# Fitting a nanobody to pyrroline-5-carboxylate reductase

This site on pyrroline-5-carboxylate reductase from Enterobacterales poses a problem of mixed chemistry. Its strands expose leucine, phenylalanine and tryptophan, while the surrounding loops and helices carry acidic, basic and amide side chains. A binder has to cover the oily surface without stranding polar groups away from water or a partner.

Target sequence: MKRIGILGVDAVTEELIRGLFQAVPDALVFLWPGNSERAQKLAREFPCWTMDNQQSVIDEADIIIISVANDALN

Starting nanobody (VHH): QVQLVESGGGMVQPGGSLRLSCAASGFTLSDALASWVRRAPGKGPEWVSTISGSRIYISYADSVKGRFTISRDNAKNTLYLQMNSLKPEDTALYYCATQSVDDGKPTDHWGQGTQVTVSS

Backbone model:
């Protein structure tokens, strides 16, 4: 499996996750933070395991994607 | 209350097979991401296999791909791991795990684990 870590859950990372599972359906995603409605929706639709902290994502994933944009104070 | 109980572990020779079961109670597995995670002696957790609630998305660790098969029986509310062509490096405590989401808070659920030992 491809183990992908995502730090920051916004509209951009949601589209990345949707595209990811289209191309790599055997991926496993590790998310932080997991307490938003967006993160919960993604976790119900895709194999996304939400983590308690950023370090847990870093520890589990082979590749890390960091959302550096505050999506217009989203 | 949510409870996960693993069974089916044991001692087996290399090349053997085992089928692990994880019986869930207090929630419906078909709604949740479910995983098998193993811990070998002196090592951290390794994600072995994952099945999405929809069963559309299934993944395996590269070390077990082609040898292990995850499945779910929704009528029995049970997750399975069929393990074939077992190797000594598969020796570990195997946990089933799921994550529920209630009122904006993800909650992790883990079983007690079932021991798999592969040795001559």
């Amino acid at each position: 499996m491809k183990r992908i870590g995502i730090l920051g859950v916004d509209a951009v990372t949601e589209e990345l996750i949707r595209g990811l599972f289209q191309a790599v359906p055997d991926a496993l995603v590790f998310l932080w933070p997991g307490n938003s409605e967006r993160a919960q929706k993604l976790a119900r639709e895709f194999p996304c395991w939400t983590m308690d902290n950023q370090q847990s994502v870093i520890d589990e994933a082979d590749i890390i994607i960091i959302s550096v944009a505050n999506d217009a104070l989203n | 209350q949510v409870q996960l109980v693993e069974s089916g572990g044991g001692m087996v020779q290399p090349g053997g097979s085992l089928r692990l079961s994880c019986a869930a109670s207090g929630f419906t597995l078909s709604d949740a991401l479910a995983s098998w995670v193993r811990r070998a002696p002196g090592k951290g957790p390794e994600w072995v296999s994952t099945i999405s609630g929809s069963r559309i998305y299934i993944s395996y660790a590269d070390s077990v791909k082609g040898r292990f098969t995850i499945s779910r029986d929704n009528a029995k509310n049970t997750l399975y791991l069929q393990m074939n062509s077992l190797k000594p490096e598969d020796t570990a405590l195997y946990y089933c795990a799921t994550q529920s989401v209630d009122d904006g808070k993800p909650t992790d659920h883990w079983g007690q684990g079932t021991q798999v030992t592969v040795s001559s």

All structures and binding effects here are computed, not measured. Residues are numbered sequentially along each chain, not by an antibody scheme. Each mutant is built on, and compared with, the best design so far, called the parent sequence.

In the starting model, binder residues L33, W47, A97 and Q99 gather around target W49. Binder Y57 lies against a neighbouring nonpolar patch, and the framework makes polar contacts with target M1, D26 and E60.

## The CDR3 flank and the CDR2 tyrosine

The first mutant carries D108F in CDR3, replacing an aspartate that sits close to the like-charged target D52. Bottom line on D108F: much poorer predicted binding. The mutant has no reliable placement on the target. Removing a repulsion looks helpful on paper, but a large hydrophobic ring may be a poor match for this polar neighbourhood.

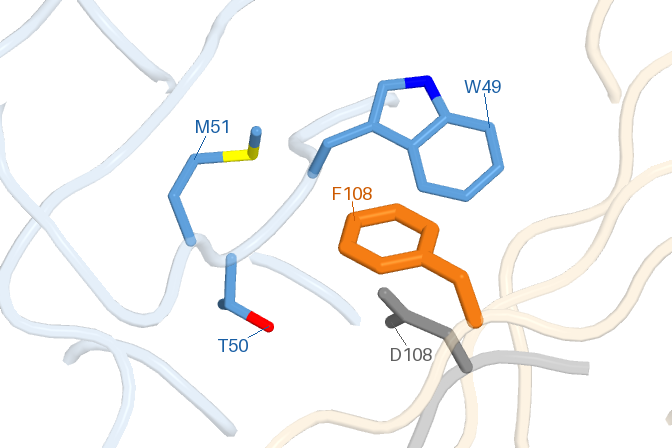
D108F near target W49, T50 and M51, with the old side chain gray, the new one orange and target residues blue. These views use one predicted model apiece and draw its polar contacts as dashes; the discussion ignores those that don't recur across predictions.

Y57M and D108I come together. The CDR2 tyrosine rests against target F21, P25, F46 and P47, and the aspartate neighbours target D52. One would expect this mutant to bind far more weakly than the parent sequence. Its position is too uncertain to assign contacts. Methionine may cover the patch less well than a flat ring, but another hydrophobic residue at 108 could also be responsible.

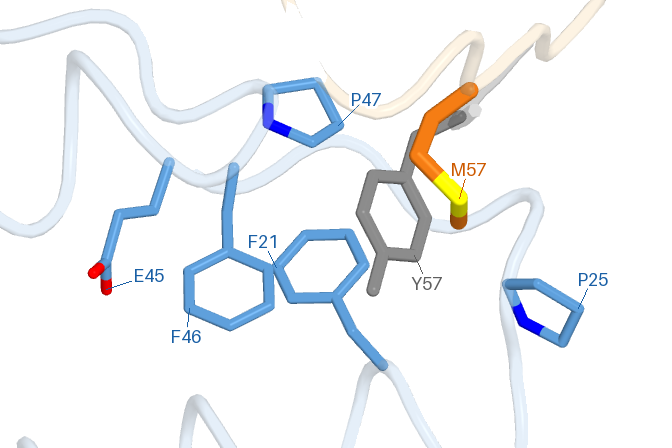
Y57M overlaid on the parent pose, beside target F21, P25, F46 and P47.

G104D and D108P both alter CDR3, where the glycine only grazes target N35 and Q40 and the aspartate lies near target D52. The mutant is predicted to bind much worse. No dependable complex emerges. Losing a flexible glycine and adding a rigid proline could reshape the loop, though the two effects cannot be separated.

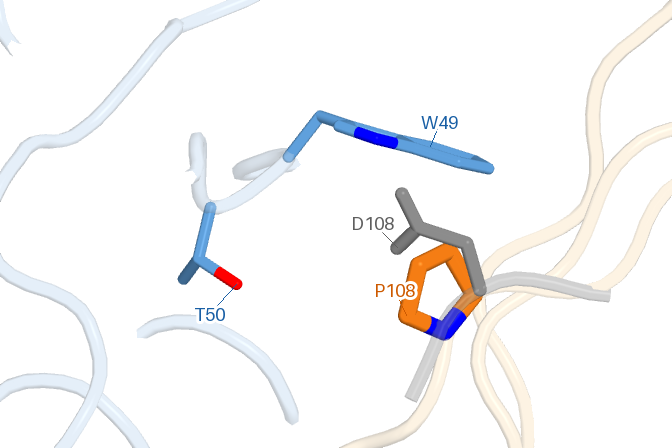
D108P overlaid on the parent pose, near target W49 and T50.

In CDR2, Y57D replaces the ring lying on target F21, P25, F46 and P47, while S59I replaces a serine touching target M1 and D26. Bottom line on this pair: far weaker modelled binding. The new contacts cannot be established. Aspartate plausibly suits the nonpolar patch badly, since burying a charge is costly, although the bulkier residue at 59 may contribute.

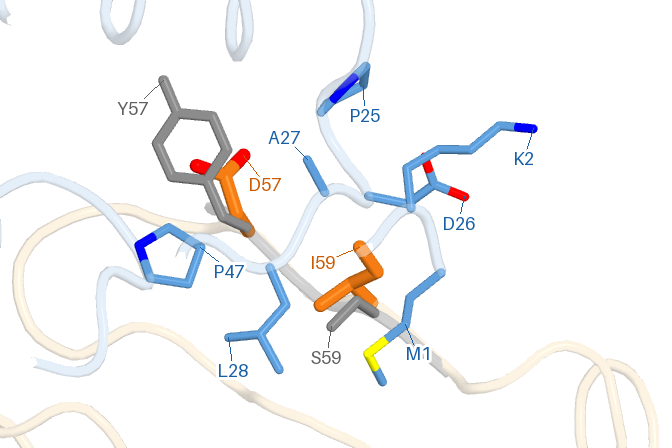
Y57D and S59I overlaid on the parent pose, with target M1, P25, D26 and P47.

G104A adds just a methyl group to the CDR3 glycine that brushes target N35 and Q40. One would expect this mutant to bind much more weakly than the parent sequence. It finds no convincing orientation, and the glycine's faint contacts do not explain so large a loss.

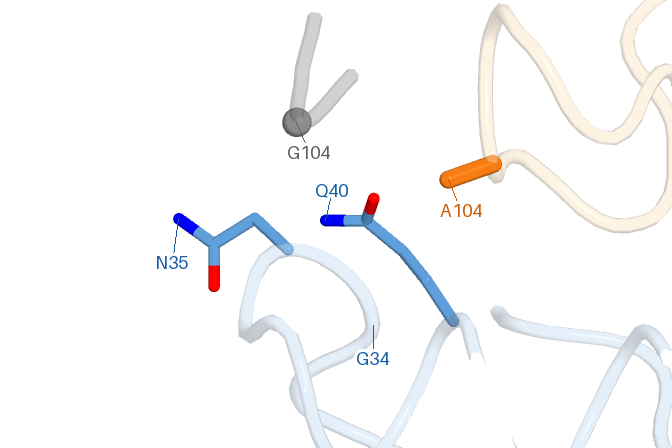
G104A overlaid on the parent pose, near target G34, N35 and Q40.

## The strand surface around target W49

L33M changes a CDR1 leucine resting on target P47, C48 and W49. It comes with Q99P in CDR3, where the glutamine lies against target W49 and T50 and hydrogen-bonds to that threonine's backbone and side chain. The mutant is computed to bind far worse. Its placement is unreliable. Proline cannot reproduce the glutamine's hydrogen bonds and restricts the backbone, which makes it the likelier cause, though it is not tested alone.

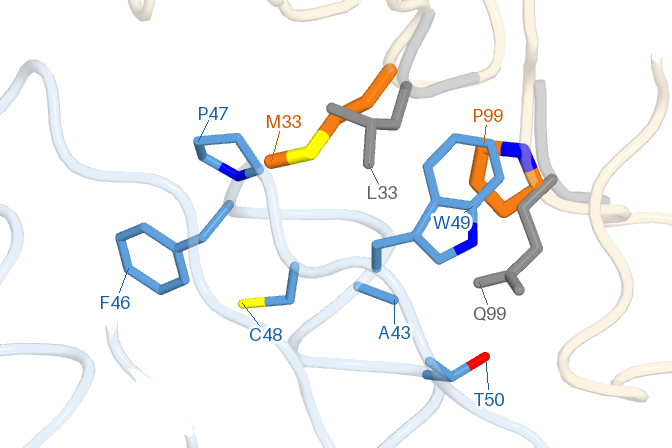
L33M and Q99P overlaid on the parent pose, along target P47, C48, W49 and T50.

T50D and T98A replace two binder threonines: the first, in CDR2, touches target L28, and the second, in CDR3, scarcely reaches target W49. Bottom line on these changes: a large drop in predicted binding. No trustworthy geometry is available. A carboxylate facing leucine is a reasonable suspect, but an effect of T98A on the loop remains possible.

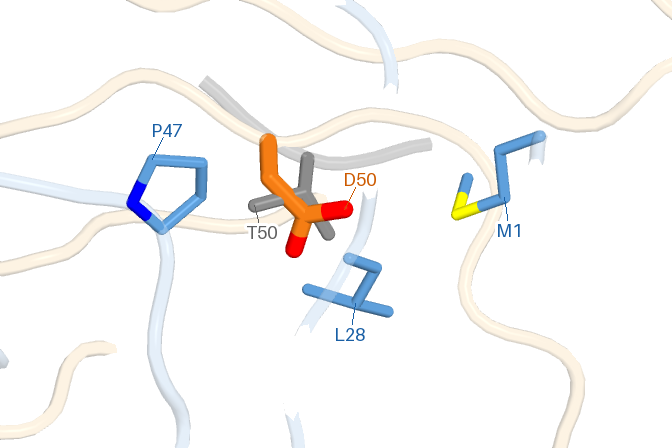
Binder T50D with target M1, L28 and P47.

A97M lengthens a side chain at the base of CDR3 that sits against target W49. One would expect far weaker binding than with the parent sequence. The methionine's contacts are unresolved. Alanine already reaches the tryptophan, so there may be little room for more.

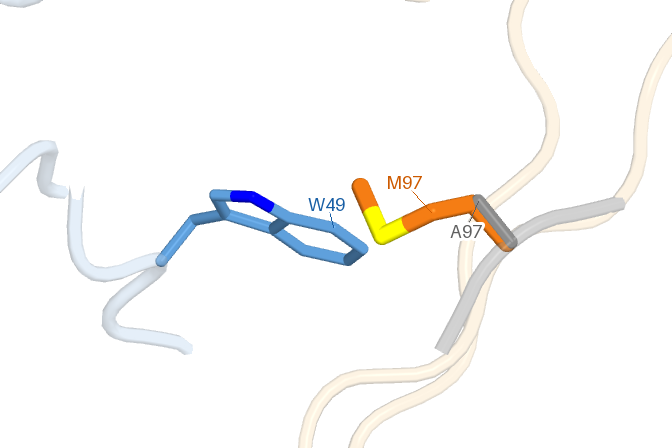
A97M overlaid on the parent pose, beside target W49.

Q99I and V101T trade polarity within CDR3. The glutamine contacts target W49 and hydrogen-bonds to target T50, while the valine leans on target Q40. This mutant is predicted to bind much worse. It does not settle into a credible complex. Like proline, isoleucine has no side-chain hydrogen bonds to offer, which suggests that the amide at 99 matters, although V101T may share the blame.

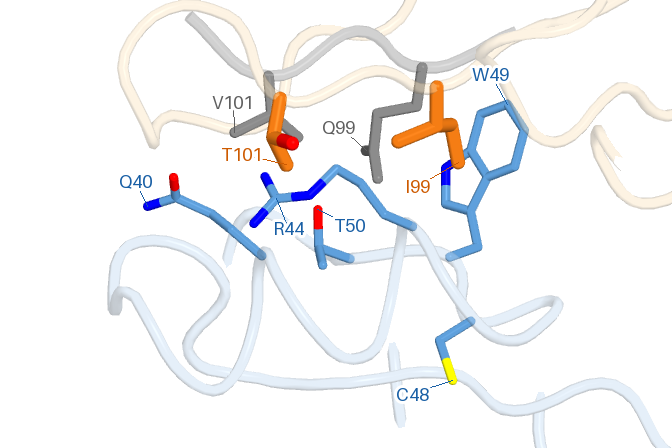
Q99I and V101T overlaid on the parent pose, with target Q40, R44, W49 and T50.

T50I and G104R replace the CDR2 threonine on target L28 and the CDR3 glycine that skims target N35 and Q40. Bottom line on the pair: improved predicted binding, and both changes enter the parent sequence. Binder I50 now touches target P47 as well as L28, and the backbone of binder R104 hydrogen-bonds to target Q40. Elsewhere, binder V101 gains contact with target A43, while binder Q99 loses its bond to the side chain of target T50. Better nonpolar coverage, a better anchored loop or both could account for the gain.

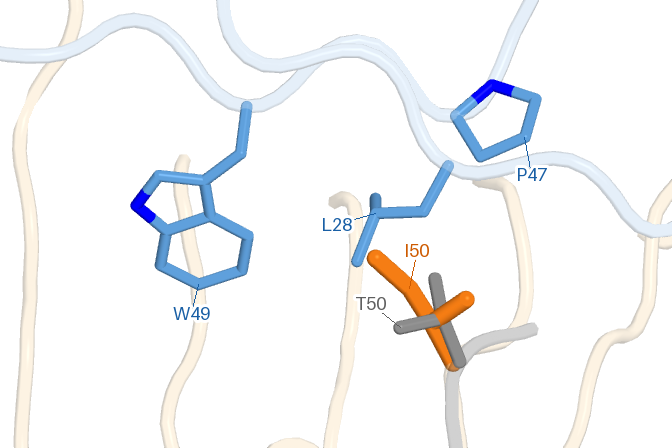
Binder T50I with target L28, P47 and W49.

## The loops near the target helix

R55G strips the side chain from a CDR2 arginine that has no lasting contact with the target. One would expect this mutant to bind more tightly than the parent sequence, and the change is carried forward. The glycine makes no stable contact either, so direct interactions do not explain the result. An effect on the shape of CDR2 is possible.

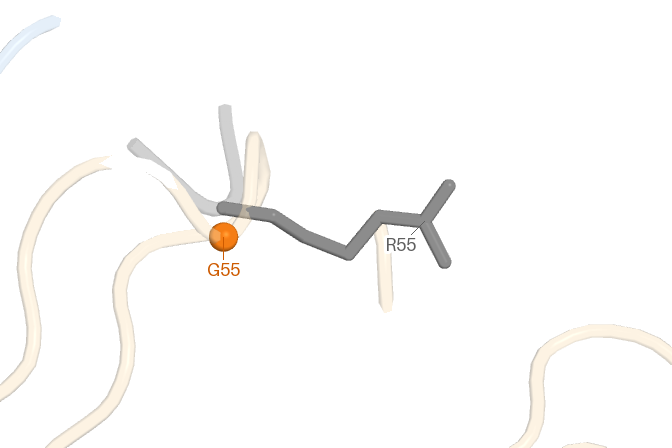
R55G, with no target residue close enough to be drawn.

K105Q removes the charge from a CDR3 residue that only brushes target Q40. The mutant is predicted to bind about as well, and the parent sequence keeps its lysine. Glutamine touches target Q40 just as lightly, which suggests that the charge contributes little.

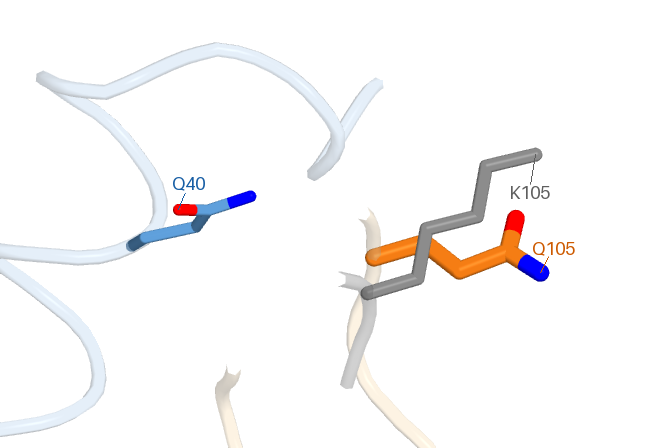
K105Q beside target Q40.

G53I puts a branched side chain on a CDR2 glycine that has no consistent target contact. Bottom line on G53I: improved computed binding, so it joins the parent sequence. The isoleucine rests against target R44, probably using the nonpolar stretch of carbons below the arginine's charged tip. The gain comes even though binder D108 again lies close to target D52, as it does in the starting model.

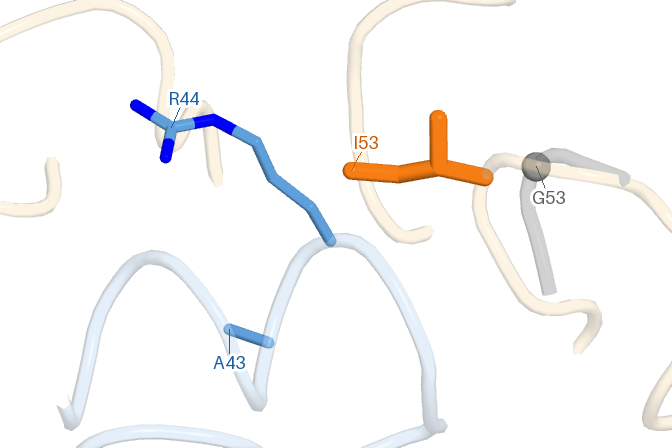
G53I with target A43 and R44.

I50Y enlarges the CDR2 isoleucine, which in the current parent sequence touches target L28, P47 and W49. Alongside it, D102T replaces a CDR3 aspartate grazing target R44. One would expect this mutant to bind about as tightly as the parent sequence, and neither change is kept.

The tyrosine contacts target M1, A27, L28 and P47 and hydrogen-bonds to the A27 backbone, while the backbone of binder T102 bonds to target R44. Binder Q99 regains its bond to the target T50 side chain, binder V101 meets target Q40, and binder D108 leaves target D52 for W49. However, binder A97 and position 50 no longer lie against that tryptophan. Gains and losses may cancel, so added hydrogen bonds need not improve a prediction.

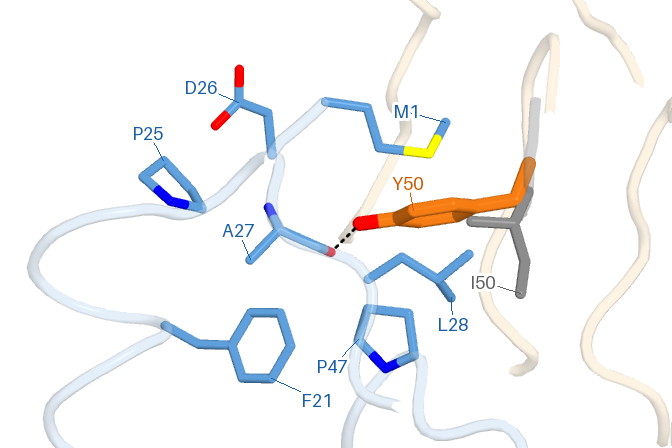
I50Y with target M1, A27, L28 and P47.

K105T shortens the CDR3 lysine that skims target Q40. The mutant binds about as well in the model and is not carried forward. Threonine makes only glancing contact with target N35 and Q40. Together with K105Q, this points to a peripheral position that accepts different polar residues.

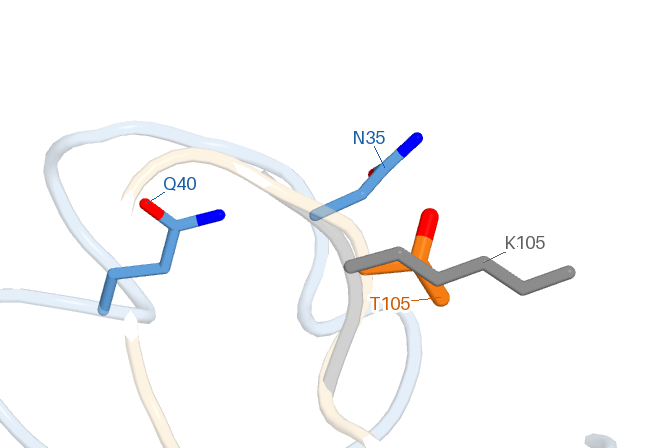
K105T near target N35 and Q40.

## CDR1 and the base of CDR3

L33M returns, now with D108S. The CDR1 leucine lies on target P47 and W49, and the CDR3 aspartate is near target D52. Bottom line on the pair: predicted binding essentially unaffected, so the parent sequence stands. Methionine keeps the leucine's contacts and adds target C48, while serine removes the like-charge pairing and just grazes target W49. Unless the effects offset each other, both changes seem tolerated. That fits Q99P being the main problem in the earlier L33M mutant, although the background now differs.

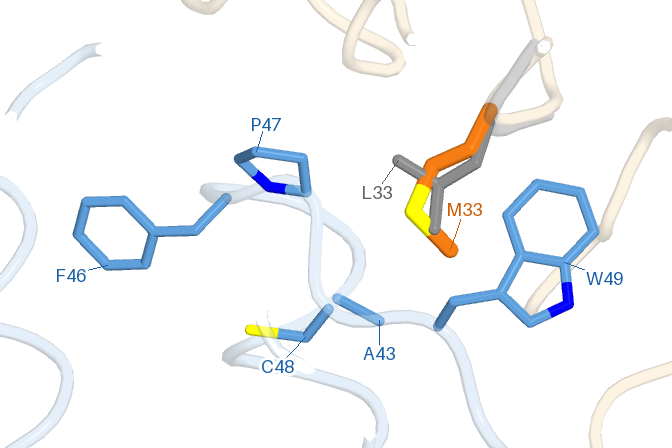
L33M with target P47, C48 and W49.

L33V shortens the leucine on target P47 and W49, and R104W replaces the CDR3 arginine whose backbone bonds to target Q40. This mutant is predicted to bind worse and is set aside. Valine retains only target W49, and binder I50 loses its contact with that ring. Binder W104 lacks the hydrogen bond and merely brushes target N35 and Q40. Looser central packing and a lost loop anchor are both plausible causes.

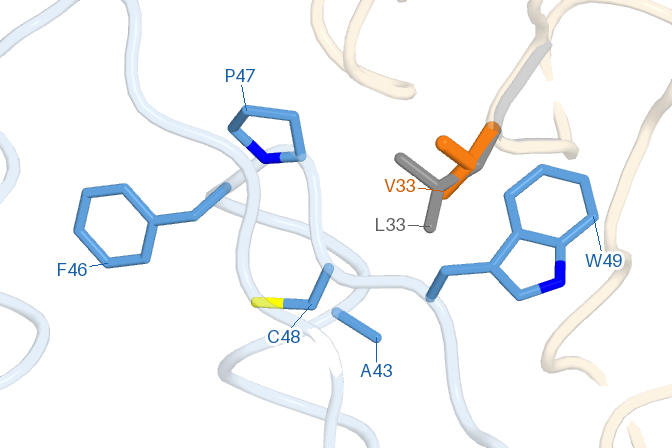
L33V with target P47, C48 and W49.

A97Y places an aromatic ring where the CDR3 alanine meets target W49. One would expect weaker binding than with the parent sequence, which keeps its alanine. The tyrosine still contacts target W49, and binder S35 now does too, so lost contact is not the explanation. As with A97M, extra bulk may strain the fit around the tryptophan.

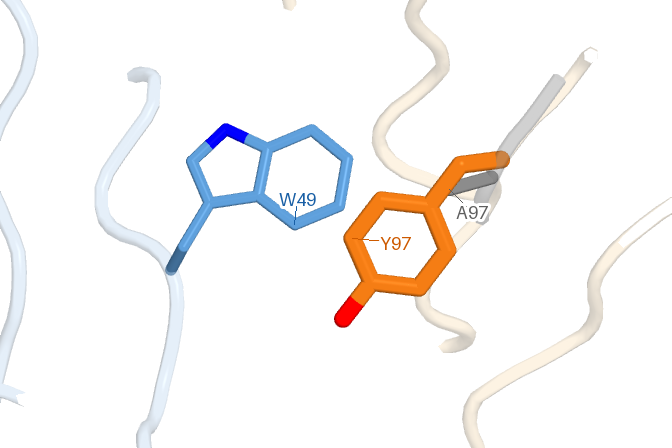
A97Y beside target W49.

## The whole interface

The best design overall carries T50I, G53I, R55G and G104R. It is predicted to bind far better than the starting nanobody, and its interface is modelled with confidence.

Final sequence: QVQLVESGGGMVQPGGSLRLSCAASGFTLSDALASWVRRAPGKGPEWVSIISISGIYISYADSVKGRFTISRDNAKNTLYLQMNSLKPEDTALYYCATQSVDDRKPTDHWGQGTQVTVSS

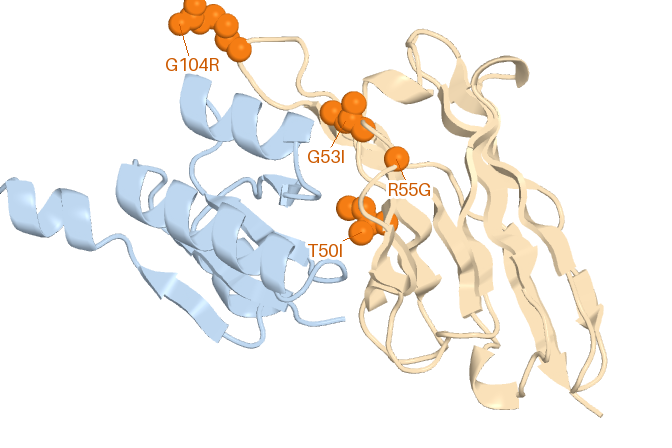
The final complex, with the target pale blue, the binder pale orange and the side chains that differ from the start as orange spheres.

The predictions favor a close nonpolar fit over target L28, F30, P47 and W49, supplied by binder positions 33, 47, 50 and 97. Leucine or methionine appears to suit 33, isoleucine or tyrosine suits 50, and 97 does best as a small alanine. Beside this core, the favored binder keeps an aromatic Y57 on target F21, P25, F46 and P47, and the Q99 amide bonded to the backbone of target T50. Framework W47 and the polar contacts of binder Y60, D62 and K65 with target M1 and D26 persist, but are untested.

At the rim, the predictions favor isoleucine at binder 53 against target R44, and glycine at 55. Arginine at 104 comes with a backbone bond to target Q40, though its benefit is never separated from that of T50I. Binder 105 accepts several polar residues, and 108 appears to accept aspartate or serine.

The clearest things to avoid in the binder, judging by single changes, are bulk at 97, phenylalanine at 108 and alanine at 104. With less certainty, the predictions for paired changes also argue against aspartate at 50 or 57, losing the Y57 ring or the Q99 amide, shortening L33, aspartate or tryptophan at 104, and isoleucine or proline at 108.